# Minibinder edits against a Chloroflexota flavin reductase like domain-containing protein

Target sequence: MTISSEQFKESMRCWASGVAIVTSIYDDVIHGMTVNSFHSISIFPPIIGVTLANDTRTKQMIDNTNVFGVTILSDEQQEISDRFAGRIIDSGNRFEGLQIFVLSSGVPFVKNGLAFFDCIVKYRYELAFSTLFMAEVIATENQPGKPLLYLNREYRYLRD

Starting binder sequence: DIEKKIKRLINNMINIAFDIRSPAYLGDLDEEEQEKRREAYREVFLELYRELIEALAEYERSQ

Predicted complex (target, then binder):
Amino acid sequence: MTISSEQFKESMRCWASGVAIVTSIYDDVIHGMTVNSFHSISIFPPIIGVTLANDTRTKQMIDNTNVFGVTILSDEQQEISDRFAGRIIDSGNRFEGLQIFVLSSGVPFVKNGLAFFDCIVKYRYELAFSTLFMAEVIATENQPGKPLLYLNREYRYLRD
Amino acid sequence: DIEKKIKRLINNMINIAFDIRSPAYLGDLDEEEQEKRREAYREVFLELYRELIEALAEYERSQ
């Protein structure tokens, strides 16, 4: 017996998270997508996890390259979150008009986030509709700021 | 150059084709909002297609 998808989603809406974008580059094409599935797995070695839907371009690109970036978004970057989530229509280039940089692997990072993780896939677990990537962090940077948060289908912000 | 422009147009169209089929993440878009989003992406796809046809014609003339 399994619970319904709606029961599962309802319970998951109680879990507060940050908001991140997962980015990659393949054959000179860049793309990315918003997630709230980012989590720390191990400090030594430095491993993070992220889950991506199988039917996304970003997941397809990572399947081919085994590298990706994660940018943790600041409370000033709700529009970037909406754009990379597909809620704001773009030209096929979600990075248009944004300042970007690279760290080690050549994947693009959007400027002004709180933290940046340059990642190499070490393990992946493919389910019917999504894939968990476990990746070693080969370069990282961070800066001061307040995070963009997500709870119960709404963006949230720290006050204190 | 024209060959790089053609490649860029094709790659952007591929991204759009995926984004039409992917649901919007982080949000409770009802079916009406989802269809508006898909329609807007289809319009972007058609504009890219028109640009691609023009670029291909220019490339052919340069041969």

All structures and binding effects described here were computed, not observed in experiments.

## Asn15→Asp/Ile16→Leu/Phe18→Tyr/Leu26→Phe

These binder edits were predicted to weaken binding greatly relative to the starting design, the first baseline. In the binder's first helix, Asn15 had touched target His31 and hydrogen-bonded to the Gly92 backbone, Ile16 had met target Ser91 and Gly92, and Phe18 had rested against target Arg57 and Gln60. Loop residue Leu26 had nestled against target Thr34, Asn36 and Tyr150. The candidate could not be placed reliably, and no single edit could be blamed.

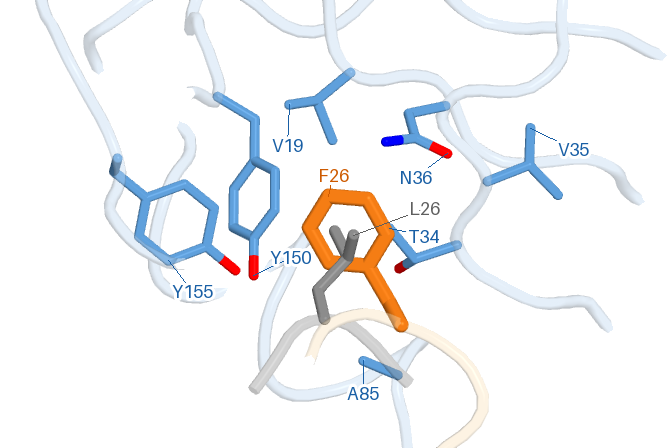
Binder Leu26→Phe near target Thr34, Asn36 and Tyr150, with the old side chain gray, the new one orange and target residues blue. Each close-up shows one of several predicted models, with close polar atoms joined by dashes; the text counts only contacts that most of the models share.

## Lys7→Arg/Arg37→His

Once these edits were introduced, the binder became weaker in the prediction. Lys7, in the first helix, had formed a salt bridge with target Asp28, but arginine found no stable partner. In the second helix, Arg37 had only grazed target Gly86 and Ile89, whereas histidine lay against Arg87 and Ile89. The added packing apparently did not offset the loss of the salt bridge or of Arg37's charge.

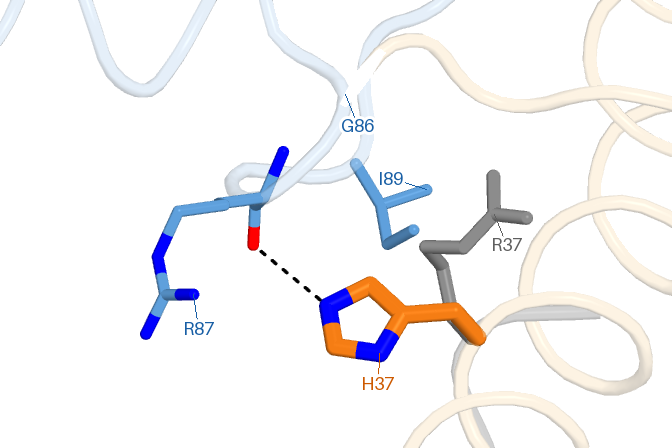
Binder Arg37→His beside target Gly86, Arg87 and Ile89.

## Lys7→His/Tyr41→Asp

Against the target, this form was predicted to perform worse than the baseline, and its placement was uncertain. Tyr41, in the binder's second helix, had covered target Ile89 and hydrogen-bonded to Asp90. Aspartate may have been repelled by that acid, while mostly uncharged histidine was a poor substitute for Lys7's salt bridge.

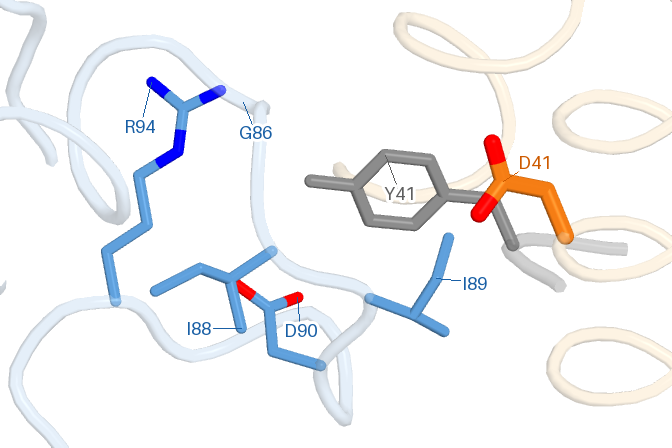
Binder Tyr41→Asp near target Ile89 and Asp90.

## Asn12→Leu

The Asn12→Leu variant was modelled as engaging the target about as strongly as the baseline did, and was not kept. This first-helix position held its contact with target Gly92 and added Asn93. Elsewhere, binder Arg37 gained a hydrogen bond to the target Arg87 backbone, while binder Asp19 lost one to target His31. The changes may have cancelled out.

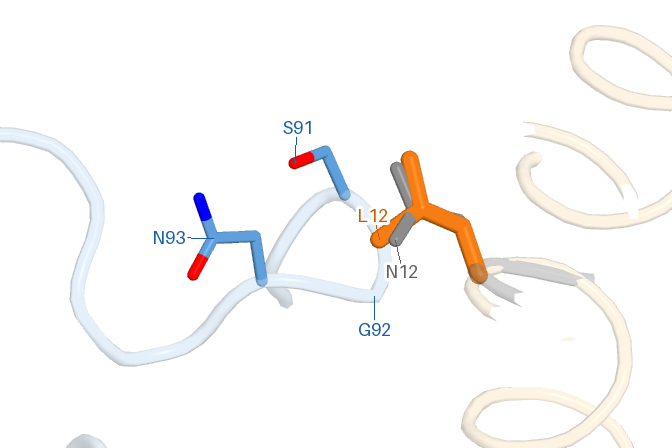
Binder Asn12→Leu beside target Gly92 and Asn93.

## Ala40→Ser

Ala40→Ser was likely a wash, by the prediction, and the baseline stayed. Both small side chains sat against target Ile89 from the binder's second helix, and the hydroxyl found no partner on the target. Binder Leu26 lost its backbone hydrogen bond to target Arg87 at no evident cost.

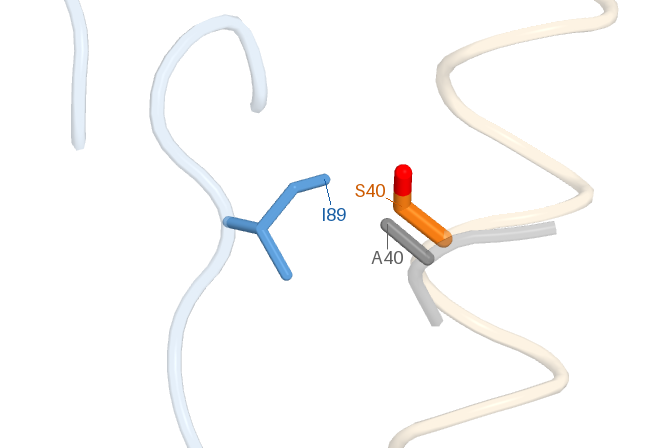
Binder Ala40→Ser next to target Ile89.

## Phe18→Thr/Ser22→Asp/Arg37→Lys/Val44→Thr

If these edits were made, the binder was expected to bind worse. Thr18 touched target Thr56 and Arg57 but gave up the phenyl ring's contact with Gln60. In the binder's loop, Asp22 met target Thr56 and lost serine's hydrogen bond to the Asp55 backbone, plausibly because acid faced acid. Lys37 only brushed target Gly86, and Thr44, in the second helix, touched target Ser91 as valine had. New hydrogen bonds to target Arg57 and Arg94 did not rescue the candidate.

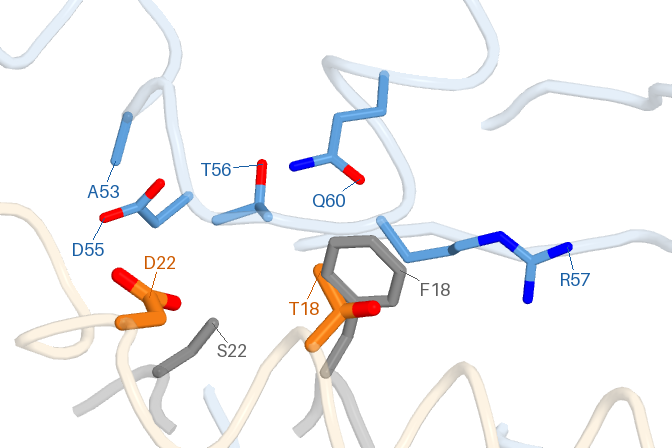
Binder Phe18→Thr/Ser22→Asp near target Asp55, Thr56, Arg57 and Gln60.

## Leu48→Val

What Leu48→Val did to predicted binding was leave it about as it was, so the baseline stood. Both side chains hardly reached target Ser91 from the binder's second helix, so shortening probably gave up little.

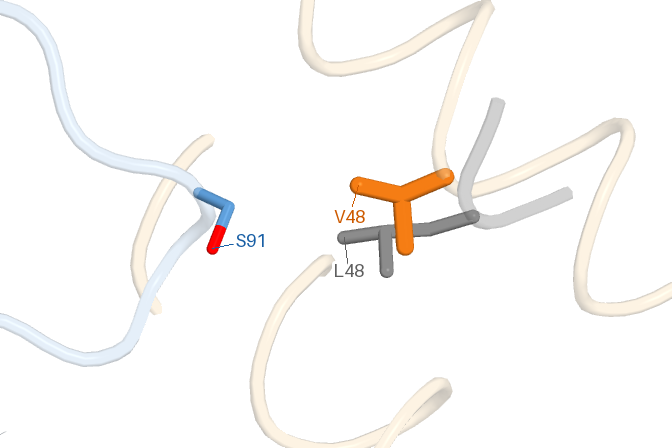
Binder Leu48→Val near target Ser91.

## Arg37→Glu

Once Arg37→Glu was introduced, the binder became a weaker one in the model, with no dependable binding pose. Arginine's faint contacts with target Gly86 and Ile89 did not explain this. Charge reversal near target Asp90, or a disturbance within the binder, might have been responsible.

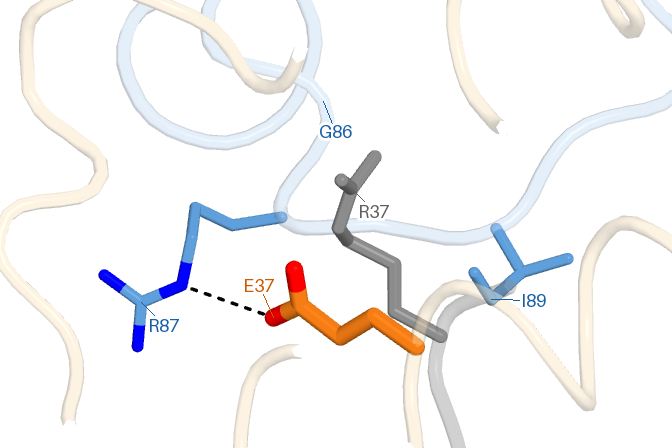
Binder Arg37→Glu near target Gly86, Arg87 and Ile89.

## Leu29→Ala

The Leu29→Ala form performed on a par with the baseline in the computation and was set aside. Neither side chain at this loop position held a lasting contact with the target. Nearby, binder Tyr25 traded target Thr34 for Met33 and binder Leu26 reached target Tyr155, suggesting a minor rearrangement.

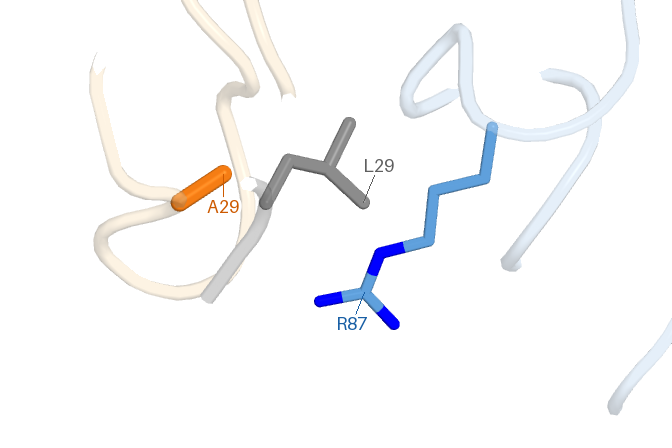
Binder Leu29→Ala, shown with target Arg87.

## Asn15→Asp/Tyr41→His

This variant was predicted to engage the target less strongly than the baseline did, and no trustworthy pose emerged. Unlike asparagine, aspartate normally cannot donate a side-chain hydrogen bond, which may have mattered at the target Gly92 backbone. Histidine also offered less reach than Tyr41 toward target Ile89 and Asp90. Either edit could have caused the decline.

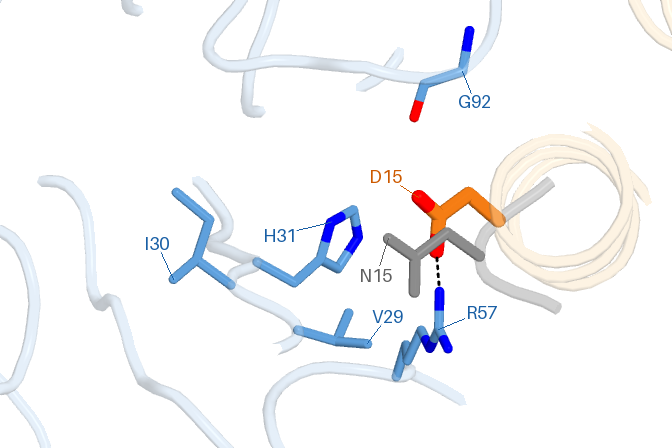
Binder Asn15→Asp near target His31, Arg57 and Gly92.

## Ala24→Pro

Ala24→Pro was likely an improvement, according to the prediction, and entered the baseline. Alanine had only skimmed target Ala85, Gly86 and Arg87, whereas proline packed against Arg87 and may have stiffened the binder's loop. In the first helix, Lys7 gained a hydrogen bond to the target Asp27 backbone and Asn11 bonded to target Arg57. The gain came despite lost hydrogen bonds from binder Asp19, Ser22 and Tyr41 to target His31, the Asp55 backbone and Asp90, respectively.

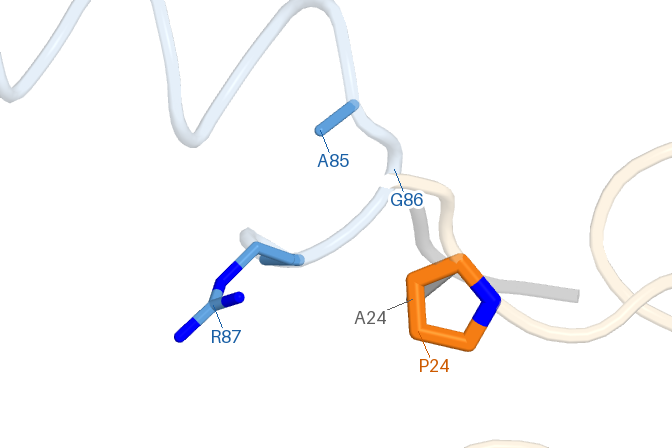
Binder Ala24→Pro beside target Ala85, Gly86 and Arg87.

## Ser22→Asn/Tyr25→Ala

With these loop edits, the binder was expected to bind better, and both joined Pro24 in the baseline. Ser22 had been hydrogen-bonding to the side chain of target Asp55, and the longer asparagine reached its backbone as well. Ala25 gave up tyrosine's contacts with target Thr34, Val35 and Asn36 but kept its packing and backbone-to-backbone hydrogen bond with Ala85. The ring thus appeared dispensable, although neither edit was tested alone.

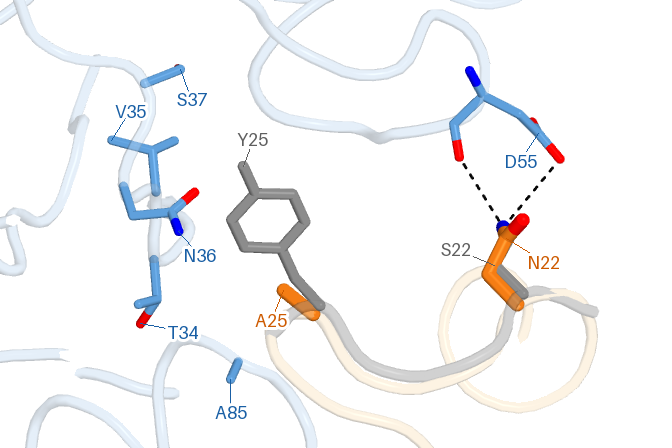
Binder Ser22→Asn/Tyr25→Ala near target Thr34, Asn36, Asp55 and Ala85.

## Ile16→Ser/Leu26→Val/Leu29→Lys/Leu48→Met

The predicted effect of these edits was to weaken binding sharply, leaving the pose unresolved. Serine offered less surface than Ile16 to target Ser91 and Gly92, and valine may have been too short to replace Leu26 against target Thr34, Asn36 and Tyr150. Binder Leu29 and Leu48 had been marginal, though Lys29 brought a positive charge near target Arg87.

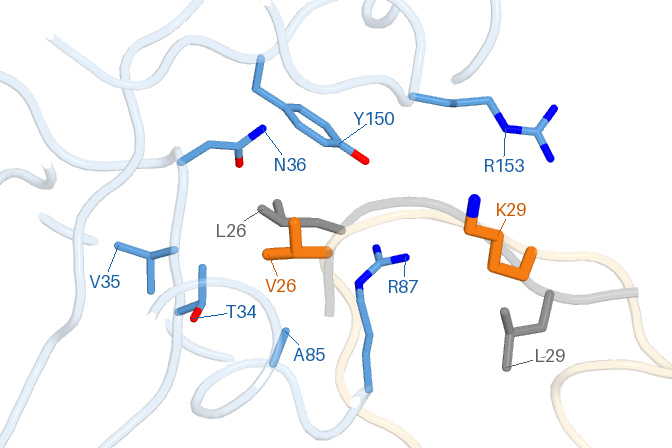
Binder Leu26→Val/Leu29→Lys near target Thr34, Asn36, Arg87 and Tyr150.

## Asp28→Glu

Once Asp28→Glu was introduced, the binder became neither tighter nor weaker in the model, and the baseline was retained. The loop aspartate had scarcely touched target Arg87, while the longer glutamate formed salt bridges with target Arg13 and Arg153. Such pairs can yield little when exposed, since both partners must shed water.

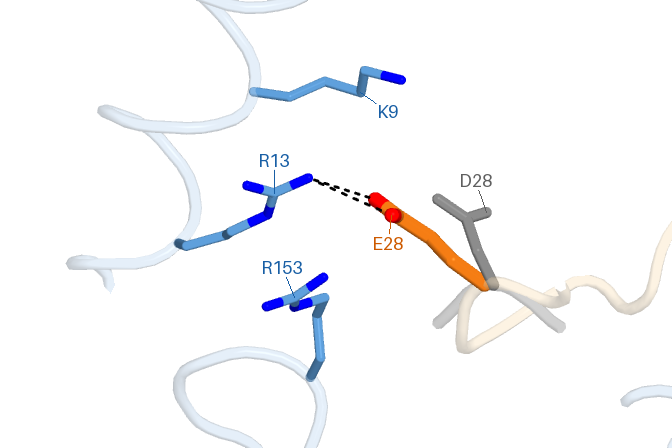
Binder Asp28→Glu near target Arg13 and Arg153.

## Ile14→Met/Arg21→Val/Leu29→Phe/Tyr41→Leu

Against the target, this form was computed to do worse than the baseline. In the first helix, Met14 preserved isoleucine's packing on target Arg57, but Val21 lost arginine's salt bridge to Asp55, and neighbouring Asn22 lost its bond to that side chain. Leu41 still touched target Ile89 but lacked the hydroxyl that in this baseline bonded to the Gly86 and Ile88 backbones. These polar losses probably outweighed Phe29's new packing on target Arg87.

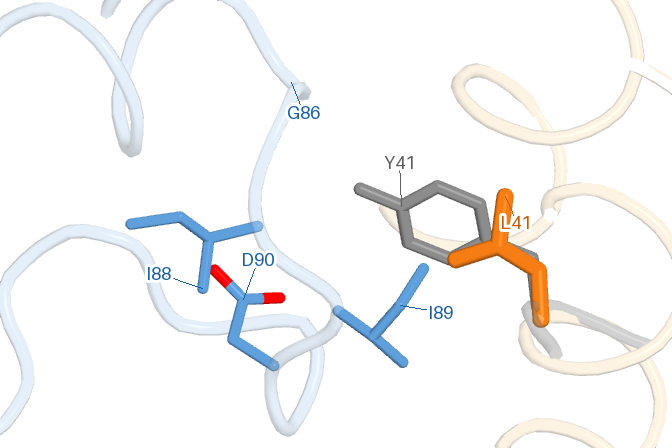
Binder Tyr41→Leu beside target Gly86, Ile88 and Ile89.

## Asn12→Gln/Phe18→Trp/Leu26→Pro/Arg37→Tyr

This variant engaged the target far less strongly than the baseline did, as modelled. Gln12 added a hydrogen bond to the target Ser91 backbone, and Trp18 touched the same target residues as phenylalanine. Pro26, however, left target Thr34, Asn36 and Tyr150 for Arg87. Tyr37 packed against target Arg87 and Ile89 but lost the bond that arginine now made to the Gly86 backbone. Binder Lys7 and Asn11 also lost their hydrogen bonds, so the damage seemed widespread.

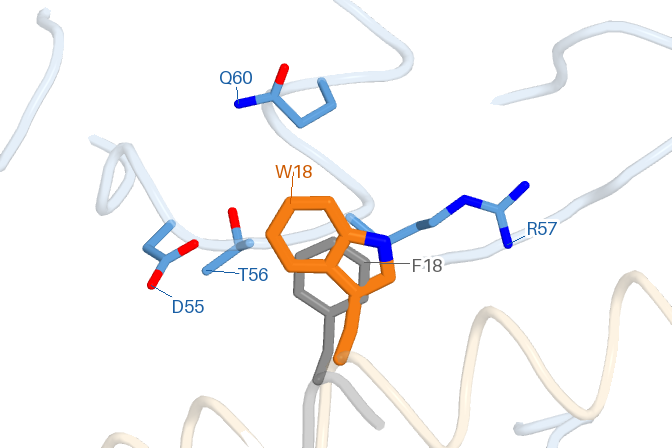
Binder Phe18→Trp near target Asp55, Thr56, Arg57 and Gln60.

## Arg21→Val/Arg37→Phe/Ala40→Trp/Val44→Gln

These edits were likely a major setback, by the prediction. Val21 again gave up the salt bridge to target Asp55, and Phe37 exchanged the hydrogen bond to target Gly86 for packing on Arg87. Trp40 stayed on target Ile89, while Gln44 left Ser91 to bond with the Asp90 backbone. Added bulk may have displaced the binder, since its Lys7 and Ile16 also lost contacts.

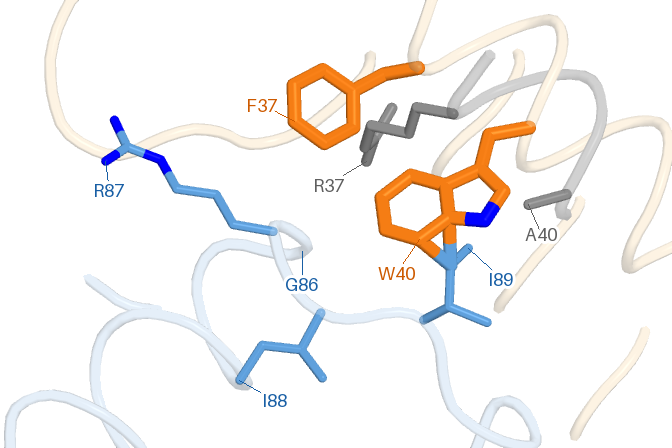
Binder Arg37→Phe/Ala40→Trp near target Gly86, Arg87 and Ile89.

## Asp28→Glu/Leu29→Val

If these edits were made, the binder was expected to bind about equally well, so neither was adopted here. Glu28 again paired with target Arg13 and Arg153, and Val29 remained as peripheral to target Arg87 as leucine had been.

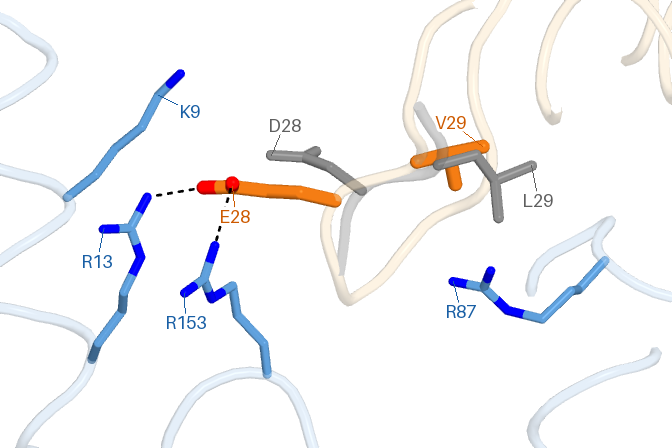
Binder Asp28→Glu/Leu29→Val near target Arg13, Arg87 and Arg153.

## Asp19→Glu/Asp28→Glu/Ala40→Gly/Glu54→Ala

What these edits did to predicted binding was strengthen it, and all were kept. In the first helix, Glu19 preserved the salt bridge to target Arg94 without aspartate's close approach to the like-charged Asp90. Glu28 paired with target Arg13 and Arg153, Gly40 retreated from target Ile89, and position 54 in the second helix stayed off the interface. Binder Leu26 lost its backbone bond to target Arg87. Because Asp28→Glu alone had been neutral, relief of repulsion at position 19 was a plausible, though unisolated, explanation.

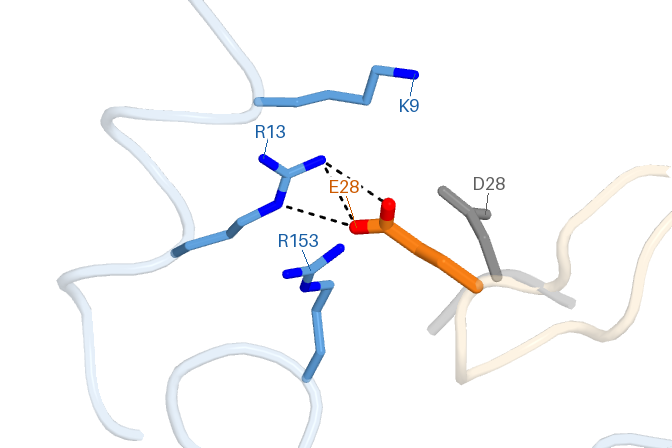
Binder Asp28→Glu with target Lys9, Arg13 and Arg153.

## The resulting design

The best design carried Asp19→Glu/Ser22→Asn/Ala24→Pro/Tyr25→Ala/Asp28→Glu/Ala40→Gly/Glu54→Ala. It was predicted to bind far better than the start, with a confidently modelled interface.

Final binder sequence: DIEKKIKRLINNMINIAFEIRNPPALGELDEEEQEKRREGYREVFLELYRELIAALAEYERSQ

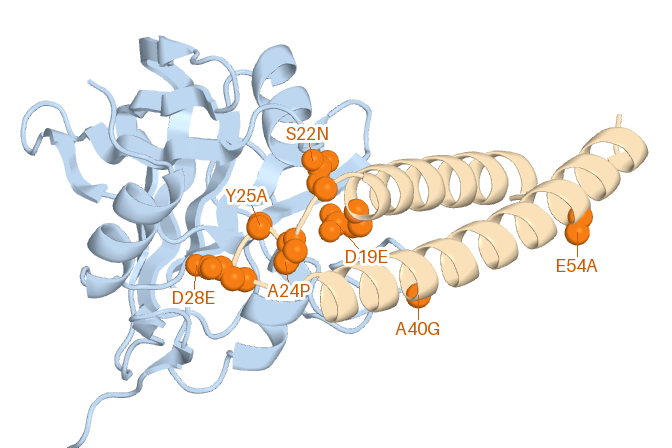
The final complex, with the target pale blue, the binder pale orange and side chains that differ from the start as orange spheres.

## What the target wants from a binder

Along the binder's first helix, the predictions favored amides at 11 and 15 for hydrogen bonds to target Arg57 and Gly92, and phenylalanine at 18 against target Asp55, Thr56, Arg57 and Gln60. They also favored complementary charges, with Glu19 facing target Arg94 and Arg21 facing target Asp55.

In the loop, they favored Asn22 bonding to target Asp55, proline at 24 against target Arg87, and leucine at 26 against target Thr34, Asn36 and Tyr150. Alanine sufficed at 25, where the backbone held target Ala85. Glu28 suited the target's arginines but brought no predicted gain alone.

On the second helix, they favored Arg37 and Tyr41 as hydrogen-bond donors to the target backbone around Gly86, with a small residue at 40. Binder positions 12, 29 and 48 tolerated the single edits tried.

The predictions argued against acids at binder positions 15, 22, 37 and 41, bulk at 40, and replacing Lys7, Phe18, Arg21, Leu26, Arg37 or Tyr41. Of these warnings, only the one against Arg37→Glu rested on an isolated edit; the rest came from combinations.